User: Which surface of the DUF1320 domain-containing protein from Thalassospira marina does this nanobody cover?

Target: MDVIMAYADLTAMTERFGERELIDLTDRATPPTGLIDGTAITTALSSAEAEINAALASRYTLPLNPVPTLITDMTCELARYFLYDNELTETVEKRANWARNQLRALSTGQNQLDQGMTVRPAAAQSWKPASVFGFDQLRGL

Starting nanobody: DVQLQESGGGLVQAGGSLRLSCAASGSLDDVYLAGWWRQAPGKEREFVARIRGDGSTLLADSVKGRFTISIDSAENTLALQMNRLKPEDTAVYYCFASISGGYWGQGTQVTVSS

Predicted starting complex, target first:
Amino acid sequence: MDVIMAYADLTAMTERFGERELIDLTDRATPPTGLIDGTAITTALSSAEAEINAALASRYTLPLNPVPTLITDMTCELARYFLYDNELTETVEKRANWARNQLRALSTGQNQLDQGMTVRPAAAQSWKPASVFGFDQLRGL
Amino acid sequence: DVQLQESGGGLVQAGGSLRLSCAASGSLDDVYLAGWWRQAPGKEREFVARIRGDGSTLLADSVKGRFTISIDSAENTLALQMNRLKPEDTAVYYCFASISGGYWGQGTQVTVSS
């Protein structure tokens, strides 16, 4: 079984956004637990990875390994954006737009990741998902 | 929020065709990206195809030339036409769309018998 590095994890999300925001976004229990719902975080991160990999598949060997810091930052911004969904603020939307602008630039070659890159002729690559919703690749990041 | 529902899966003989559809409760005209992933038993979820909001498409190498992805704006559905199916295409197929959220369908089983 190959070890696949996740693009981001709960630690990365907490470092960037803080625990309170993540509780407010994910704790949907009745009564509230007062804790971050790890399943909601893992789902949002999986969705962000899916968008990133689908955007980059034409130009990069996926999954990215090692994971560049830029990709972790983009993954976190998209995951938070997805957690807000219909309750977006201007700041959250602007950060997601930044991530998507970066994805466009990387997918067209206007920008390039500095490591592990393989320029592919036309054909898409199969993405090996790091996990289905929060598995073995969330450790230690 | 947007709900996605797949349909069109089933059992088919190798060499056959299936068309998967993914109905969305919100407009697909505003997607950043929509696509199909699949997961075979004991394997990780695998990218199959995606279409961007501007209409550009990308297929995984394993399905290129056999599968086609499209959005039907009138029906507000994402479609995956699968031709010349092989036993290795057997999997649960999930649709995905990203707009203001990242939305997944519940999956539809495709089984290709030899």

Model: It covers a mostly helical face, from target Ser47 to Ser58, flanked by Tyr81, Phe82, Asp85, Arg100, Ser107 and Arg120. Every structure and binding outcome here is computed, and none is measured. Numbering is sequential along each chain and follows no antibody scheme. Each candidate is built on and compared with the template, the best design so far.

User: What do the nanobody substitutions R50I, S100Y and G101P do?

Model: In CDR2, Arg50 hydrogen-bonds to target Ala54's backbone. In CDR3, Ser100 hydrogen-bonds to target Asp85, while Gly101 grazes target Phe82 and Asp85. This candidate is predicted to weaken binding greatly. No reliable pose emerges, so lost hydrogen bonds are only a possible cause.

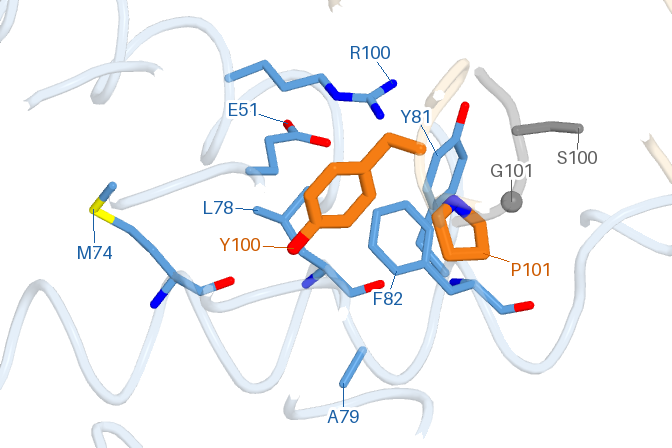
S100Y and G101P overlaid on the template's pose near target Tyr81 and Phe82, with old side chains gray, new ones orange and target residues blue. Only one of the repeated predictions is pictured each time, with dashes for its possible hydrogen bonds; the text goes by what most predictions agree on, which may be fewer bonds.

User: And Y32L, R52I and S98G?

Model: Tyr32 in CDR1 rests against target Glu51 and Arg100. Arg52 hydrogen-bonds to target Ala55 and Ser107, and Ser98 to target Glu51. Binding is predicted to weaken sharply, perhaps because none of the new side chains can hydrogen-bond.

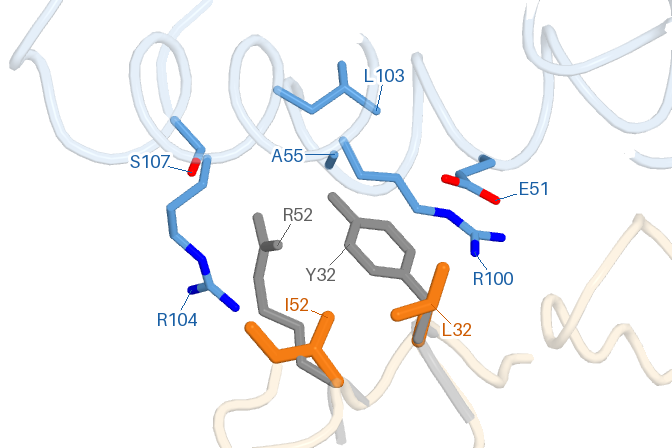
Y32L and R52I overlaid near target Glu51, Arg100 and Ser107.

User: What about L59F, S98I and I99W?

Model: Leu59 has no lasting contact, Ser98 meets target Glu51 and Phe82, and Ile99's backbone bonds to target Tyr81 and Arg100. The trio is predicted to weaken binding severely. Added bulk may crowd CDR3.

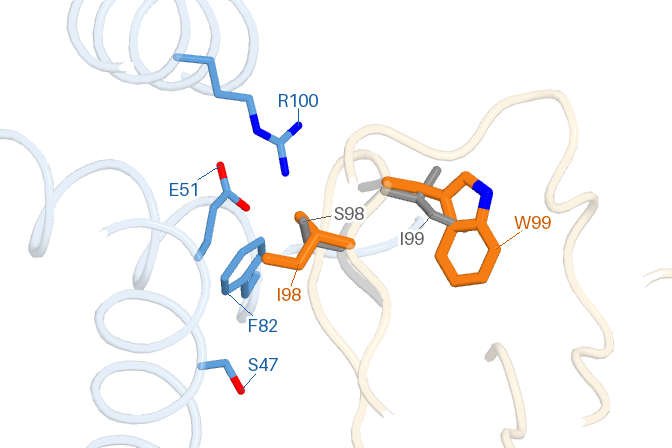
S98I and I99W overlaid near target Glu51, Phe82 and Arg100.

User: How does Y32F with S100D fare?

Model: Tyr32 lies against target Glu51 and Arg100, and Ser100 bonds to target Asp85. The pair is predicted to weaken binding. Its placement is uncertain, but the missing tyrosine hydroxyl or repulsion between aspartates could contribute.

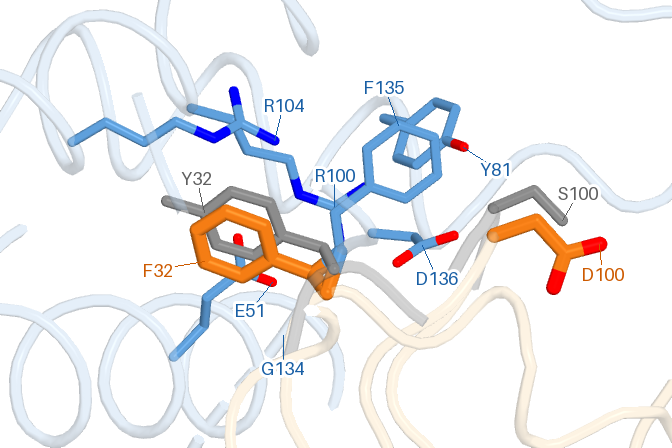
Y32F and S100D with target Glu51, Tyr81 and Arg100.

User: G101W alone?

Model: Gly101 only brushes target Phe82 and Asp85. Tryptophan is predicted to weaken binding greatly, possibly because this loop cannot accommodate its rigid rings.

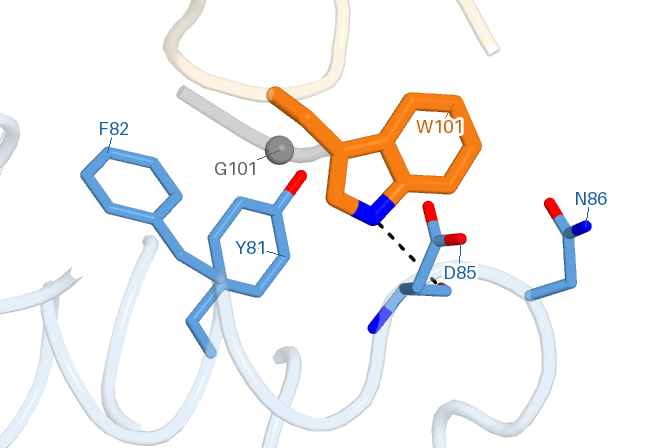
G101W with target Phe82 and Asp85.

User: What happens with S98V?

Model: Ser98 bonds to target Glu51 and touches target Phe82. Binding is predicted to weaken sharply. Valine replaces the hydroxyl with a nonpolar branch, probably depriving the target's carboxylate of a partner.

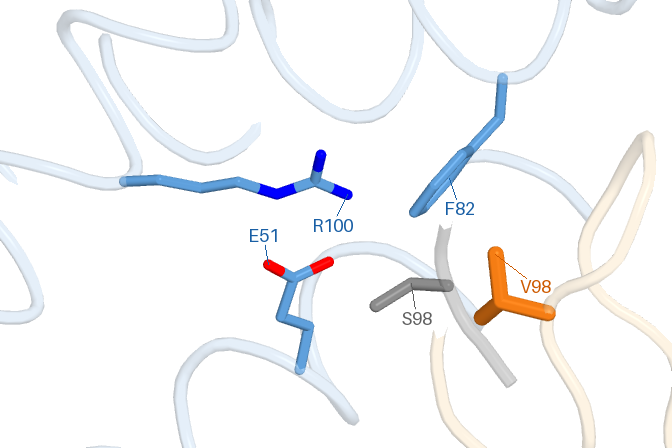
S98V with target Glu51, Phe82 and Arg100.

User: And G101I?

Model: This again replaces the glycine skimming target Phe82 and Asp85, and is predicted to weaken binding severely. A branched hydrophobic residue may strain the loop or suit the nearby acid poorly.

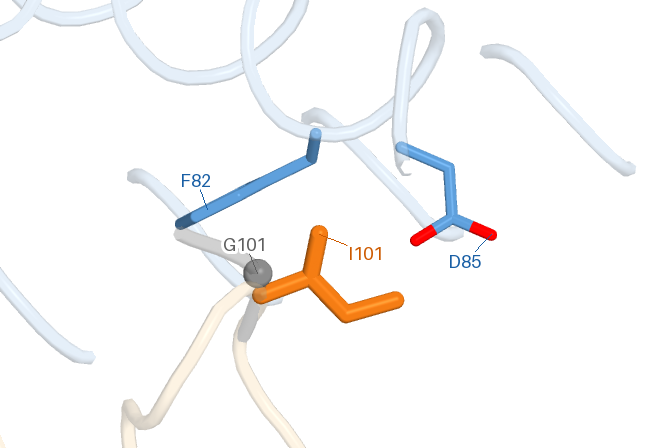
G101I with target Phe82 and Asp85.

User: Suppose Y32F, L59F and G101D come together?

Model: Tyr32 contacts target Glu51 and Arg100, Leu59 has no regular partner, and Gly101 borders target Asp85. Predicted binding weakens greatly. Acid facing acid is a plausible cause, though the substitutions cannot be separated.

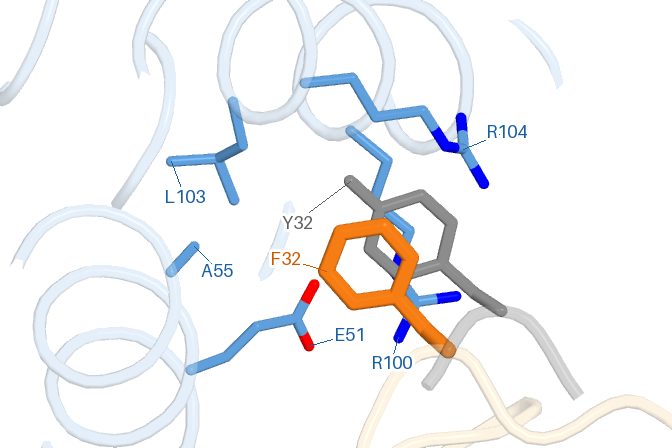
Y32F with target Glu51, Arg100 and Arg104.

User: What of L58S with S100I?

Model: Leu58 in CDR2 leans on target Ala57 and Ser58, while Ser100 bonds to target Asp85. This candidate is predicted to weaken binding sharply, perhaps sacrificing both nonpolar packing and a hydrogen bond.

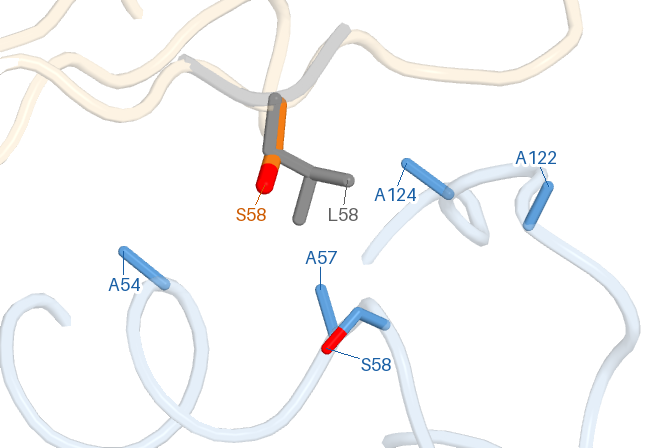
L58S overlaid near target Ala57 and Ser58.

User: D30G and Y32V?

Model: Asp30 makes no persistent contact, whereas Tyr32 sits against target Glu51 and Arg100. Binding is predicted to weaken. Valine may be too short to replace the ring.

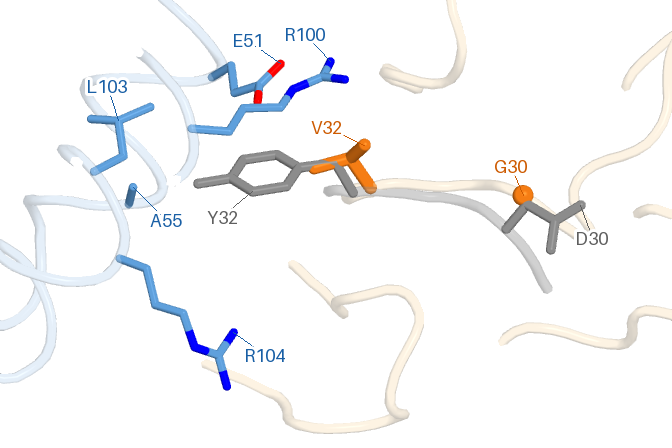
D30G and Y32V with target Glu51, Arg100 and Arg104.

User: How about L58I?

Model: Leu58 touches target Ala57 and Ser58. Its isomer is predicted to weaken binding. There is no dependable pose to explain this, but shape presumably matters, since size is unchanged.

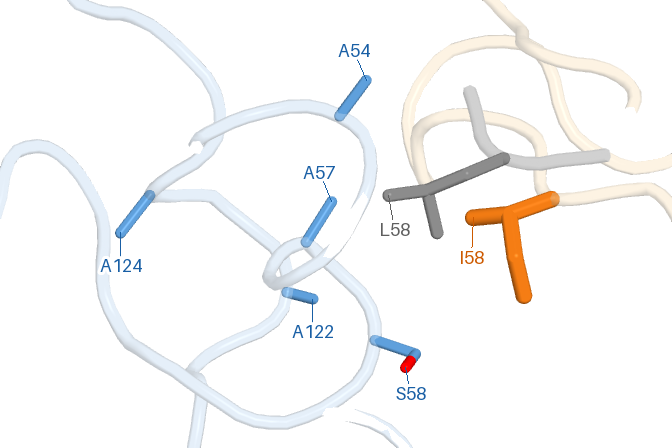
L58I with target Ala57 and Ser58.

User: What do Y32E, F96Y and Y103R give?

Model: Tyr32 meets target Glu51 and Arg100, Phe96 covers target Ser47, Ala50 and Glu51, and Tyr103 bonds to target Asp85. The set is predicted to weaken binding greatly. Among several possible causes, the new glutamate could repel target Glu51.

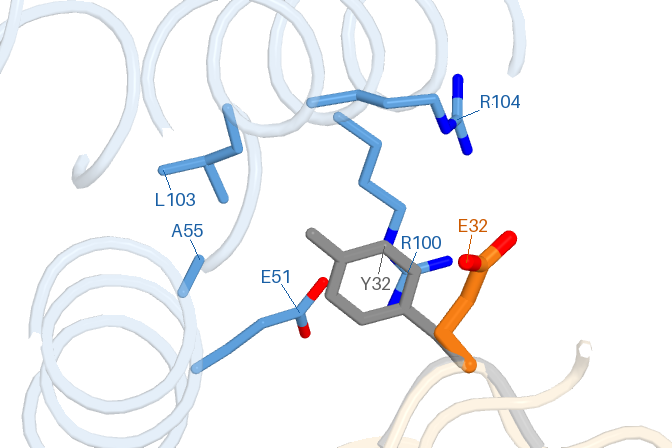
Y32E with target Glu51 and Arg100.

User: And S100L with G102D?

Model: Ser100 bonds to target Asp85, and Gly102 lightly contacts target Ser47 and Phe82. Predicted binding weakens severely. Leucine cannot keep that bond, and aspartate may be costly to bury beside an aromatic ring. The starting nanobody remains the template.

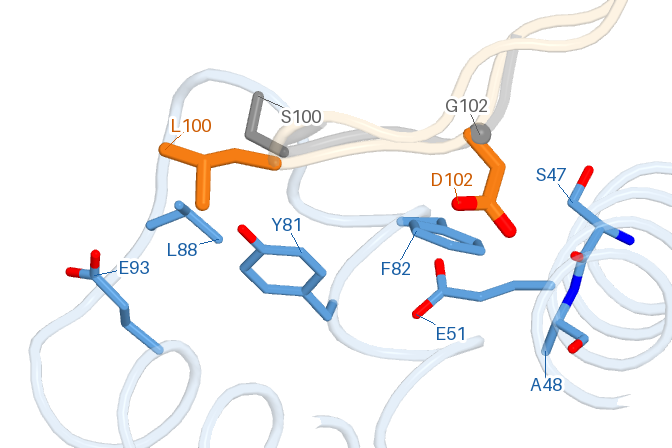
S100L and G102D overlaid near target Ser47, Tyr81 and Phe82.

User: What does L58Y do?

Model: Leu58 rests on target Ala57 and Ser58. Tyrosine is predicted to strengthen binding greatly, and this candidate becomes the template. Tyr58 keeps both contacts and adds a hydrogen bond to target Arg120, in a loop. The pose shifts, moving framework Trp37 from target Ala54 to Asn53. The ring likely preserves the packing while carrying a hydroxyl out to the arginine, something neither serine nor isoleucine can do.

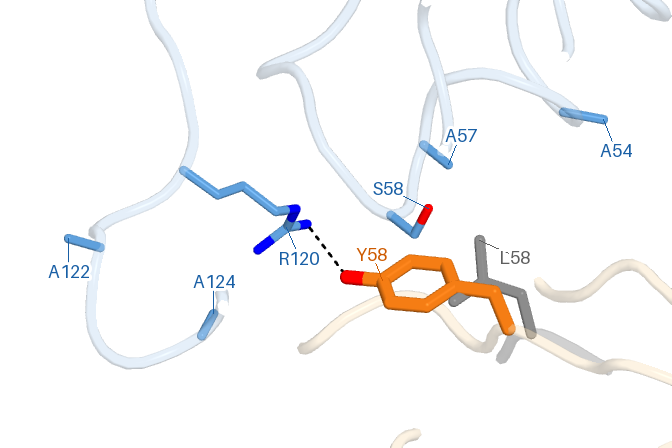
L58Y with target Ala57, Ser58 and Arg120.

User: How about L33I, I99M and S100R?

Model: In this template, Leu33 touches target Glu51, Ala54 and Ala55. Ile99's backbone bonds to target Tyr81 and Arg100, and Ser100 bonds to target Asp85. Together the substitutions are predicted to strengthen binding, and all carry forward.

In the shifted pose, Ile33 keeps the two alanines, and Met99 keeps only the bond to target Arg100. The binder's new Arg100 lies along target Tyr81 and Leu88 and bonds to the backbones of target Tyr81 and Tyr84. Binder Tyr32 and Ser98 gain bonds to target Arg100, while binder Tyr103 and Trp104 lose theirs to target Asp85 and Ser47. Arginine's long stem and hydrogen-donating tip may suit this patch, but no candidate isolates its contribution.

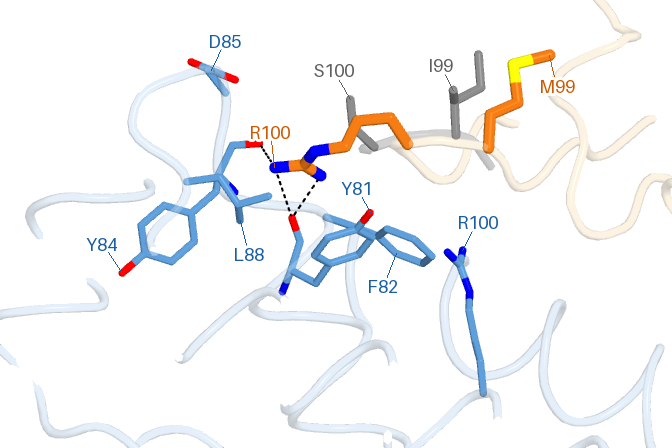
S100R and I99M with target Tyr81, Tyr84 and Leu88.

User: What about F96H and G102N?

Model: Phe96 covers target Ser47, Ala50 and Glu51, and Gly102's backbone now bonds to target Ser47. Binding is predicted to weaken sharply, so the template stays. No trustworthy pose results, though two polar side chains might disrupt close packing against the helix.

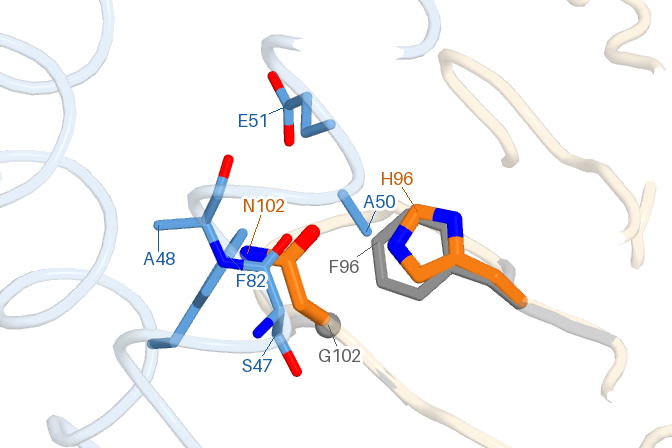
F96H and G102N overlaid near target Ser47, Ala50 and Glu51.

User: And G101K with G102A?

Model: Gly101 grazes target Phe82, and Gly102's backbone bonds to target Ser47. The pair is predicted to strengthen binding and joins the template. Lys101 forms a salt bridge with target Asp85, Ala102 settles against target Phe82, and a shift in pose restores the bond from binder Trp104 to target Ser47. A flexible, positive lysine plausibly suits the acid better than the earlier replacements for Gly101, although the alanine and the changed template may also matter.

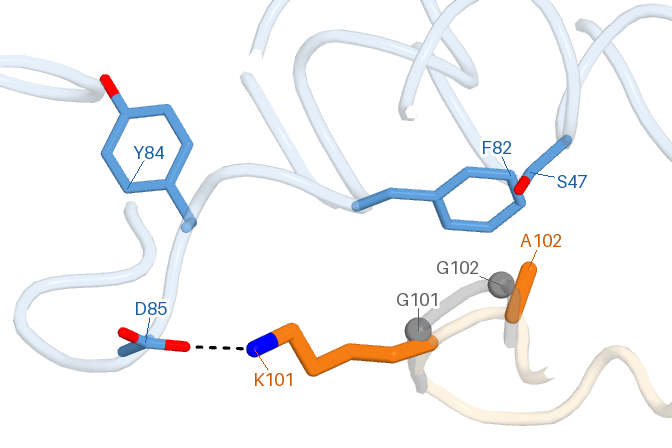
G101K and G102A with target Ser47, Phe82 and Asp85.

User: Which design is best overall?

Model: The one carrying L33I, L58Y, I99M, S100R, G101K and G102A, which together are predicted to strengthen binding greatly over the start.

Final nanobody: DVQLQESGGGLVQAGGSLRLSCAASGSLDDVYIAGWWRQAPGKEREFVARIRGDGSTYLADSVKGRFTISIDSAENTLALQMNRLKPEDTAVYYCFASMRKAYWGQGTQVTVSS

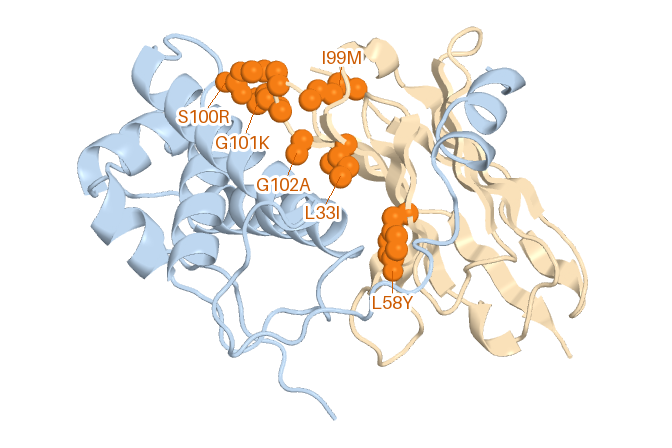
The final complex, with the target pale blue, the binder pale orange and the substituted side chains as orange spheres.

User: What does this target want from a binder?

Model: The predictions favor nonpolar cover over its alanine-rich helix, supplied by binder Ile33, Trp37, Phe47, Phe96 and Trp104, with polar contacts around it. Binder Arg50 and Arg52 bond to that helix's backbone, and binder Asp54 and Asp61 pair with target Arg104 and Arg120.

The clearest preference is tyrosine at binder position 58, which both packs and reaches target Arg120. The models also favor keeping binder Tyr32 and the small, polar Ser98 beside target Glu51. At binder positions 100 to 102, they favor arginine reaching the backbone of target Tyr81 and Tyr84, lysine facing target Asp85, and alanine against target Phe82, though that evidence comes from combined substitutions.

Single substitutions on the starting nanobody argue against isoleucine at 58, valine at 98, and tryptophan or isoleucine at 101. Less directly, the predictions discourage replacing binder Phe96 or placing acids near target Glu51 and Asp85.